# Designing a minibinder for thymidylate synthase

Target, thymidylate synthase: MATLEQPYLDLLNKIMIEGHDKEDRTGTGTRSIFGAQMRFNLSEGFPILTTKRVPFGLIKSELLWFLRGDTNIRFLLEHNNHIWDEWAFKNWVESDEYHGPDMTNFGLRSQEDAKFKQVYQEEMKKFDERILADRDFAVKFGNLGDVYGAQWRHWQKREGGFIDQIQNVIDQIKKTPYSRRLIVSAWNPEDVPNSALPPCHVLFQFYVNDGRLSVQLYQRSGDMFLGVPFNIASYSLLVNLIAQETGLKPGEFIHTLGDAHIYRNHFDQVKELLTRKPYDSPKLWLNPDKKKIEDFEMSDIKLVDYKHHGTIKAPVAV

Starting binder: MEIREFIEIQVDQPGYLYYFLFYVKRYGFKRSDVNKMVNELKEIEKGDKEAVKVLNEIKELLKQ

Predicted structure:
């Protein structure tokens, strides 16, 4: 049986030994390597970490959210997924309609001040509950605008209308599988300078060979401990979904990183993770009756035999 | 949503426990299943004092 996570463990170790230390704006600091690549053979299993638990339920709901072209956190909240809440909340608390306690710099303040953290959690809870209960409020304040769902499925054309990059790639894989233009881009230079949410996942390109579908992702910035394990699983799931719609088998996920870094306050957690012996990688199950990418639901996607070590908690770097 | 998947989601999101009862109601889990979930989460989170405190509060609320 295969242990697919070894390229990730090797890159972690390489960064710890050979990386460059630098300060960041918050004083947390990082150790980094610029330019790194990992390969995961998806025919051997599913490359979700076993040396710690990785949140597959959050990966599923987020990817389905992107693939619907949805940009409103209401869908995520309906699936108990809160990973995008802070960006919608920021828009709410900065709006003229917000009349609650001052939430300026709520991310940093909640880490430093326990009394503020309690106020922040209550205000977020009220916001989330209102998003779920009041559709007009959700339309106005739940929408994040140009995030991956819009970029992938509703890229705005200069002459009006939209480009569905995911559908275009699916169609091209079926008609011209050996094309070198099977690309989905999230990076819009016009938008990026003023975006609160510039995409880390800049673009990805599909490749077909011998009936197998592969993808390469360029990710400009990778938090190796907290982010990258999530990203490996997310894009590996994407490949499997598109392979099933196009009648192909999954090939490889190639993960190309620009700034691959470990925060200093994750060093102890990385060292602990590297002491753990990996288990064999799980298998992915997809409901074989689902043929179109938009038809998949949460229950159509499962990990089989996901054996793993326990969670390792680490502080979020802001 | 399946119970095991629900438990996993609670573990993987910092601060998610204060949403716990909201989602229990939303997914329609039975009280006996919820008691099992709380006990399992307390074992998983035993090194996290804040999480255990919230889970104890949830357990008290379930007695009502």
């Amino acid at each position: 049986m295969a242990t697919l996570e070894q390229p990730y463990l090797d890159l972690l170790n390489k960064i710890m030994i050979e990386g460059h230390d630098k300060e960041d704006r918050t004083g947390t600091g990082t150790r980094s390597i610029f330019g790194a690549q990992m390969r995961f053979n998806l025919s051997e299993g599913f490359p979700i970490l076993t040396t710690k638990r990785v949140p597959f339920g959050l990966i599923k709901s987020e990817l389905l959210w992107f693939l619907r072209g949805d940009t409103n956190i209401r869908f995520l909240l309906e699936h108990n997924n809160h990973i995008w809440d802070e960006w919608a909340f920021k828009n709410w608390v900065e709006s003229d309609e917000y009349h609650g306690p001052d939430m300026t710099n709520f991310g940093l303040r909640s880490q430093e001040d326990a009394k503020f953290k309690q106020v922040y959690q209550e205000e977020m809870k009220k916001f989330d509950e209102r998003i779920l209960a009041d559709r007009d409020f959700a339309v106005k304040f739940g929408n994040l605008g140009d995030v991956y769902g819009a970029q992938w499925r509703h890229w705005q054309k200069r002459e009006g209308g939209f480009i569905d990059q995911i559908q275009n790639v699916i169609d091209q894989i079926k008609k011209t599988p050996y094309s070198r233009r099977l690309i989905v881009s999230a990076w819009n230079p016009e938008d990026v300078p003023n975006s609160a949410l510039p995409p880390c996942h800049v673009l990805f390109q599909f490749y077909v060979n011998d009936g197998r579908l592969s993808v390469q992702l360029y990710q400009r910035s990778g938090d190796m401990f907290l982010g990258v394990p999530f990203n490996i699983a997310s894009y590996s799931l994407l490949v499997n979904l598109i392979a099933q719609e196009t009648g192909l088998k999954p090939g490889e996920f190639i993960h190309t990183l620009g700034d691959a870094h470990i925060y200093r306050n994750h060093f102890d957690q990385v060292k602990e993770l590297l002491t753990r012996k990996p288990y064999d990688s799980p298998k992915l199950w997809l409901n074989p009756d689902k043929k179109k990418i938009e038809d998949f639901e949460m229950s159509d996607i499962k990990l089989v035999d996901y054996k793993h070590h326990g969670t390792i908690k680490a502080p979020v770097a802001v | 949503m399946e119970i095991r998947e629900f438990i996993e989601i609670q573990v993987d999101q910092p601060g998610y426990l204060y949403y716990f009862l909201f989602y229990v109601k939303r997914y329609g889990f039975k009280r006996s299943d919820v008691n099992k979930m709380v006990n399992e989460l307390k074992e998983i989170e035993k090194g996290d004092k804040e999480a255990v405190k919230v889970l104890n509060e949830i357990k008290e609320l379930l007695k009502q």

All structures and binding outcomes here are predictions, with no affinity measurements behind them.

## Candidate 1

Problem: What do p.Phe22Trp and p.Arg26His, in the binder's second helix, do to the starting design?

Solution: Predicted affinity decreases, and no reliable bound arrangement emerges. Originally, Phe22 rests against target Glu129 and Leu132, and Arg26 against target Glu78. The larger indole may fit poorly, but either substitution could be responsible. The starting binder remains the working design.

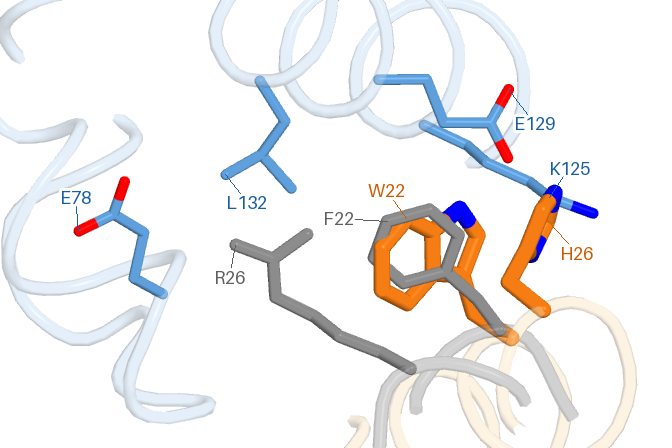
p.Phe22Trp and p.Arg26His, overlaid on the earlier pose near target Glu78, Glu129 and Leu132, with old side chains gray, new ones orange and target residues blue. These views use one predicted model apiece and draw its polar contacts as dashes; the text follows the consensus of the predictions, so the two can differ.

## Candidate 2

Problem: How do p.Glu8Asp and p.Gln10Arg fare in the first helix?

Solution: They bring a predicted loss and are dropped. Glu8 lies against target Arg53, with a backbone hydrogen bond, while Gln10 grazes target Asn80. The candidate's placement is too uncertain to show what replaces these contacts.

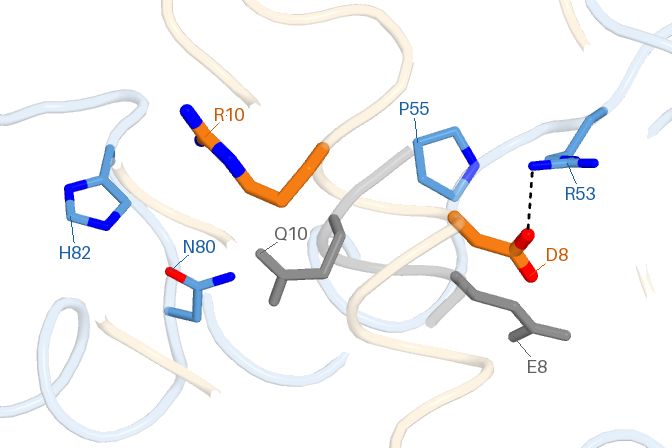
p.Glu8Asp and p.Gln10Arg beside target Arg53, Pro55, Asn80 and His82.

## Candidate 3

Problem: What follows from p.Glu5Leu alone, in the first helix?

Solution: Predicted affinity decreases, so Glu5 stays. Its salt bridge with target Lys60 is impossible for leucine, and the candidate has no dependable docking position. A hydrophobic side chain may be unwelcome beside this charge.

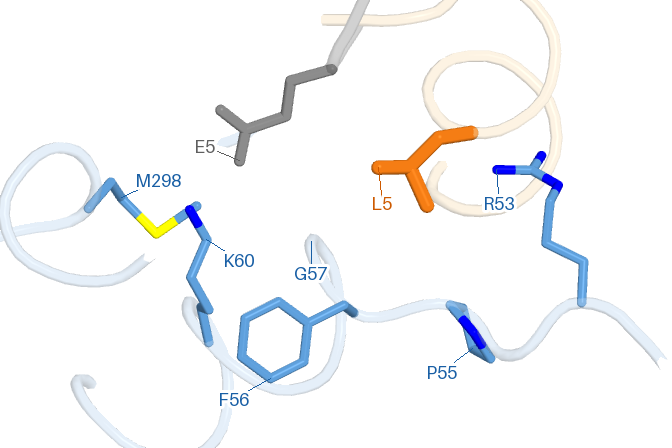
p.Glu5Leu overlaid on the earlier pose, near target Gly57, Lys60 and Met298.

## Candidate 4

Problem: What happens with p.Tyr23Trp in the second helix and p.Glu50Tyr in the fourth?

Solution: The predicted gain is large, and both enter the working design. Trp23 gives up tyrosine's hydrogen bonds to target His82 and the Leu77 backbone, instead bonding to target Asn80 and reaching Leu132. Where Glu50 has no lasting contact, Tyr50 lies against target Thr311 and Lys313, hydrogen-bonding to the latter, although binder Asp48 loses its salt bridge to that lysine. Added aromatic packing plausibly helps, but neither substitution is isolated.

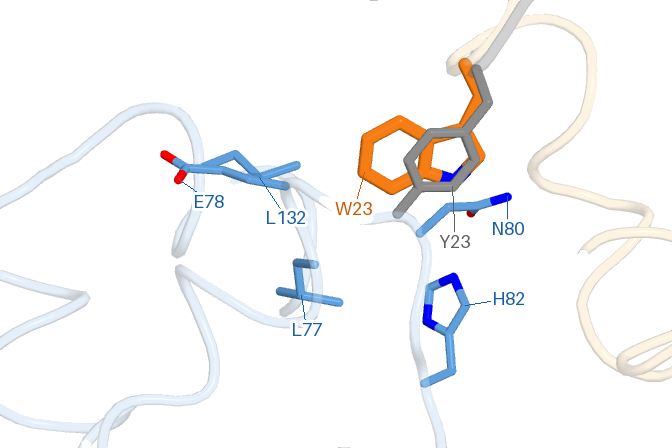
p.Tyr23Trp among target Leu77, Asn80, His82 and Leu132.

## Candidate 5

Problem: What is the effect of two loop substitutions, p.Glu2Pro and p.Tyr16Met?

Solution: Predicted affinity decreases, and neither is kept. Pro2 loses the salt bridge from Glu2 to target Lys302, while Met16 touches target His82 as tyrosine does. The missing charge or the missing ring could account for the loss.

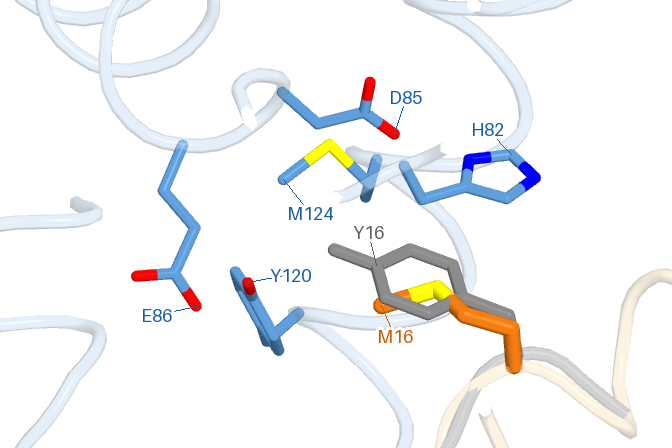
p.Tyr16Met near target His82, Tyr120 and Met124.

## Candidate 6

Problem: How does the working design respond to p.Glu5Thr and p.Arg26Gln, in the first two helices?

Solution: Predicted affinity is essentially unchanged, and the working design stands. Thr5 trades the salt bridge for glancing contact with target Lys60 and Met298. Gln26 removes a positive charge near target Arg74 but loses contact with Leu132. These effects may offset one another. The Lys60 bridge therefore looks dispensable here, and small, polar threonine may suit the site better than leucine.

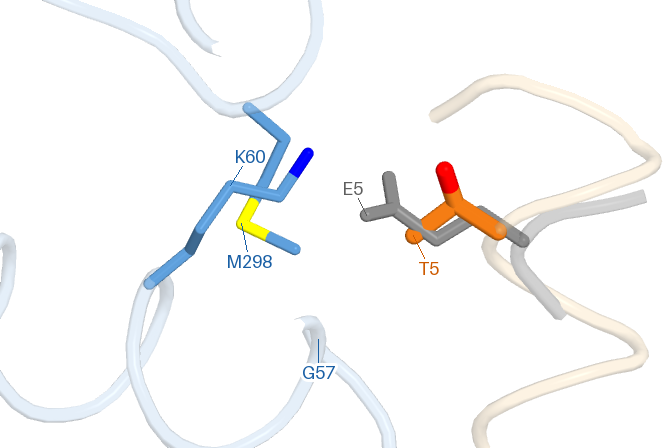
p.Glu5Thr beside target Gly57, Lys60 and Met298.

## Candidate 7

Problem: What does p.Tyr19Leu do in the second helix?

Solution: Predicted affinity increases, and Leu19 joins the working design. Tyr19 touches target His82, Lys125, Asp128 and Glu129, hydrogen-bonding to the last three. Leucine retains only the packing against Lys125, while binder Trp23 now reaches target His82. The contacts do not readily explain the gain, though a smaller, helix-friendly side chain may let its neighbors settle.

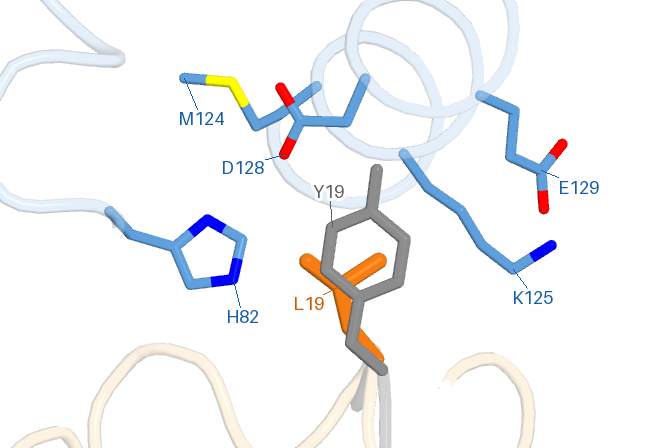
p.Tyr19Leu facing target His82, Lys125, Asp128 and Glu129.

## Candidate 8

Problem: What comes of p.Ile9Thr in the first helix with p.Arg26Lys in the second?

Solution: A large predicted loss rules the pair out. Ile9 rests on target Asn80, whereas Thr9 hydrogen-bonds to it and touches target Gly57 and Leu58. Lys26 keeps arginine's contact with target Leu132, and binder Glu8 loses its backbone hydrogen bond to target Arg53. Position 9 may need hydrophobic bulk more than a hydrogen bond, although Lys26 could share the blame.

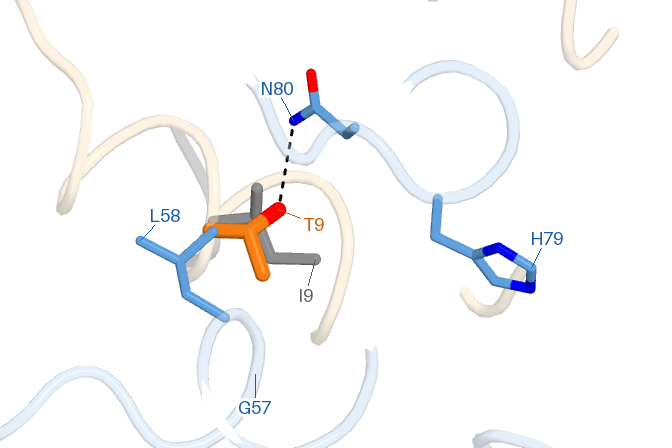
p.Ile9Thr near target Gly57, Leu58 and Asn80.

## Candidate 9

Problem: How does p.Asp48Tyr fare in the loop before the fourth helix?

Solution: Predicted affinity decreases sharply, so Asp48 stays. Aspartate nestles against target Gly310 and Thr311, hydrogen-bonding to the threonine's backbone and side chain. With tyrosine, no convincing complex is modelled. This close approach to a target loop probably needs a short hydrogen-bond acceptor.

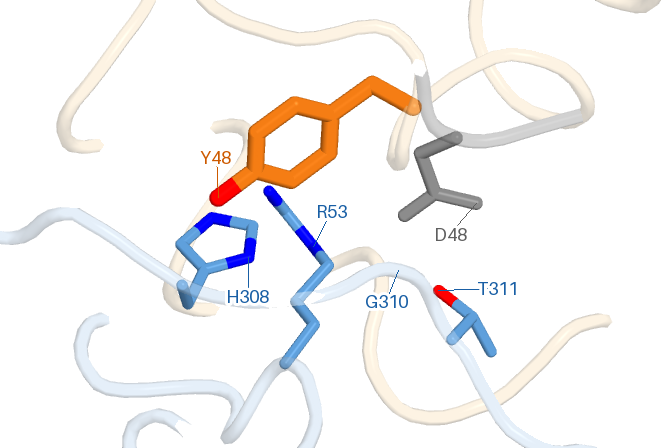
p.Asp48Tyr overlaid on the earlier pose, by target His308, Gly310 and Thr311.

## Candidate 10

Problem: What results from p.Glu8Ala in the first helix and p.Glu45Leu in the third?

Solution: The result is a predicted loss, and both are discarded. Glu8's backbone hydrogen bond and Glu45's salt bridge both go to target Arg53. Ala8 and Leu45 only brush that arginine, probably leaving its charge less well compensated.

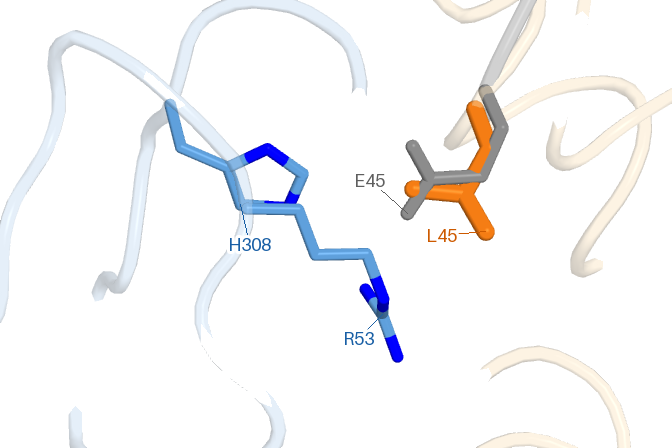
p.Glu45Leu beside target Arg53 and His308.

## Candidate 11

Problem: At the same positions, what do p.Glu8Asp and p.Glu45Gln do?

Solution: Predicted affinity decreases steeply, and the working design is retained. Asp8 forms a salt bridge with target Arg53, but neutral Gln45 loses its own and makes no persistent contact. Binder Asp48 also leaves target Gly310 and Thr311 to pair with Lys313. The new bridges apparently cannot replace the old network, although neither substitution is tested alone.

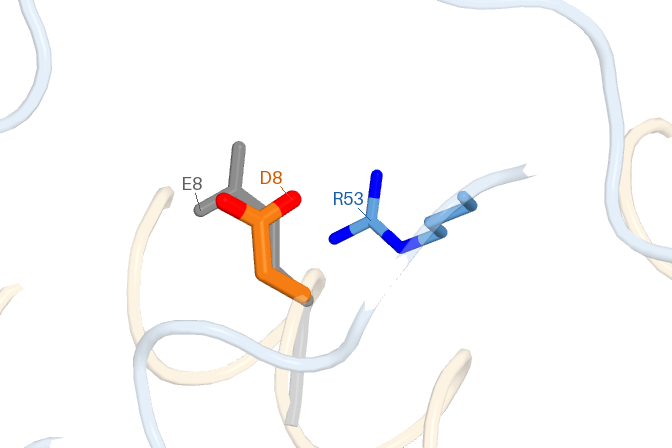
p.Glu8Asp beside target Arg53.

## Candidate 12

Problem: How do the loop substitutions p.Met1Tyr and p.Tyr16Val perform?

Solution: They give a large predicted loss and are set aside. Positions 1 and 16 still touch target His79 and His82, respectively, while binder Glu8 loses its backbone hydrogen bond to target Arg53. These contacts do little to explain so large a drop. Both replacements of Tyr16 accompany losses, so its ring may matter.

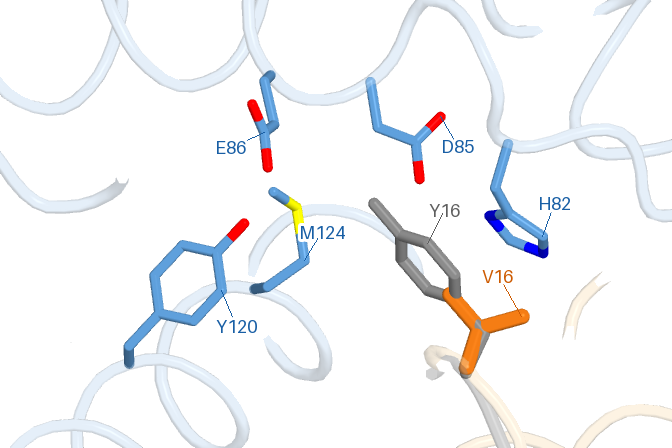
p.Tyr16Val near target His82, Tyr120 and Met124.

## Candidate 13

Problem: What happens when the loops carry p.Glu2Gln and p.Gln13Glu?

Solution: Predicted affinity decreases, and neither carries forward. Gln2 loses what are now only faint contacts with target Ser299 and Lys302. Glu13 preserves the packing on target Leu58 and His82 and the hydrogen bond to the His82 backbone, but loses the bond to the Asn80 backbone. Glutamine's amide can both donate and accept hydrogen bonds, whereas a carboxylate only accepts, which may explain the loss.

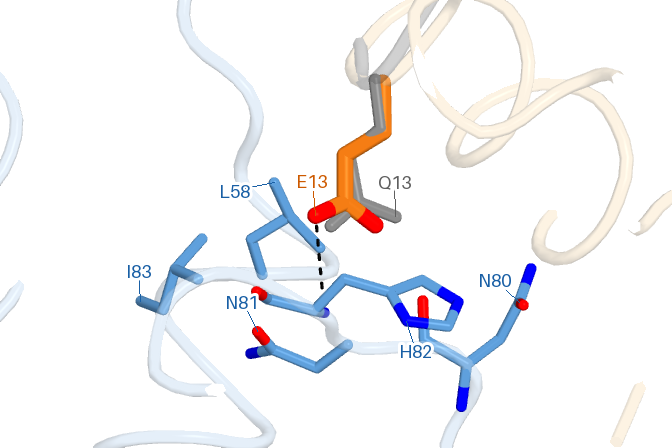
p.Gln13Glu among target Leu58, Asn80 and His82.

## Candidate 14

Problem: What is the effect of p.Glu2Val near the N-terminus with p.Arg26Glu in the second helix?

Solution: A predicted loss leaves the working design as it is. Neither Val2 nor Glu26 holds a stable target contact. Reversing the charge removes the potential repulsion from target Arg74, but creates no salt bridge and forfeits the packing on target Leu132. Since Gln26 also loses that packing without a net penalty, the cause remains unclear.

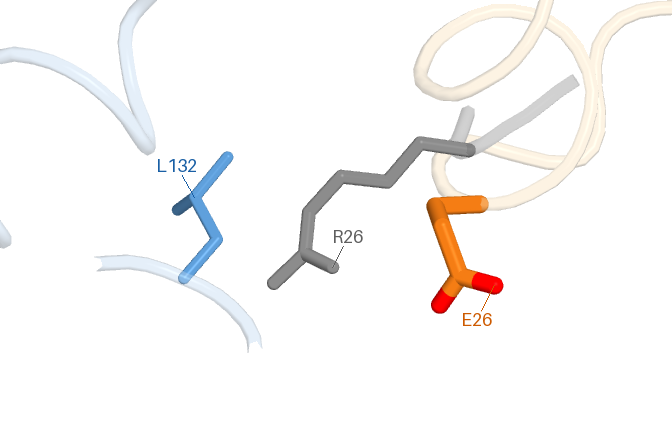
p.Arg26Glu near target Leu132.

## Candidate 15

Problem: What follows from the second-helix reversion p.Trp23Tyr with p.Ala51Phe in the fourth helix?

Solution: Predicted affinity increases, and both are adopted. Tyr23 gives up target Leu132 but restores hydrogen bonds to His82 and the Leu77 backbone. Unlike alanine, Phe51 reaches target Arg53, where an aromatic ring may offer a cation–π interaction. Either substitution could drive the gain, which comes despite binder Glu8 losing its backbone hydrogen bond to Arg53.

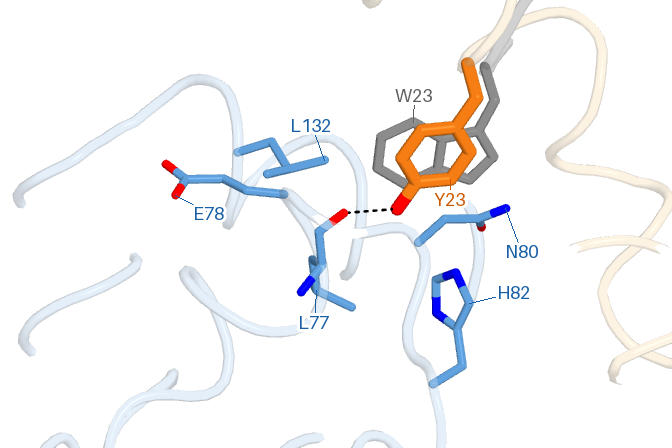
p.Trp23Tyr among target Leu77, Asn80, His82 and Leu132.

## The final design

Candidate 15 is the best overall. It carries p.Tyr19Leu, p.Glu50Tyr and p.Ala51Phe, with a confidently modelled interface and a large predicted gain over the start.

Final binder: MEIREFIEIQVDQPGYLYLFLFYVKRYGFKRSDVNKMVNELKEIEKGDKYFVKVLNEIKELLKQ

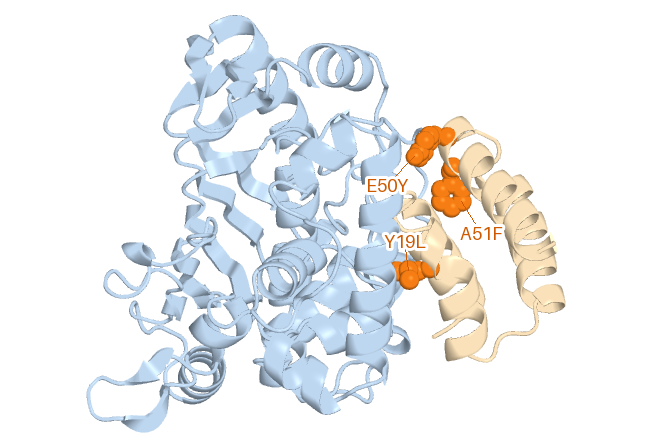
The final complex, with the target pale blue, the binder pale orange and side chains that differ from the start as orange spheres.

## What this target wants

Around target Asn80 and His82, the predictions favor hydrophobic Ile9, the neutral amide of Gln13 and aromatic rings at binder positions 16 and 23. Along the target helix bearing Lys125 and Leu132, they favor leucine over tyrosine at position 19, alongside Tyr18 and Phe22.

Target Arg53 appears best served by acidic Asp12 and Glu45 together with aromatic Phe51. The target loop from Gly310 to Lys313 suits short, polar Asp48 and the ring of Tyr50. Only the preferences at positions 5, 19 and 48 rest on single substitutions; the others come from pairs or modelled contacts alone.

The predictions disfavor a bulky ring at 48, leucine at 5 and, less certainly, threonine at 9, a carboxylate at 13 or an uncharged residue at 45. They also caution against adding hydrogen bonds or salt bridges at the expense of a side chain that already fits.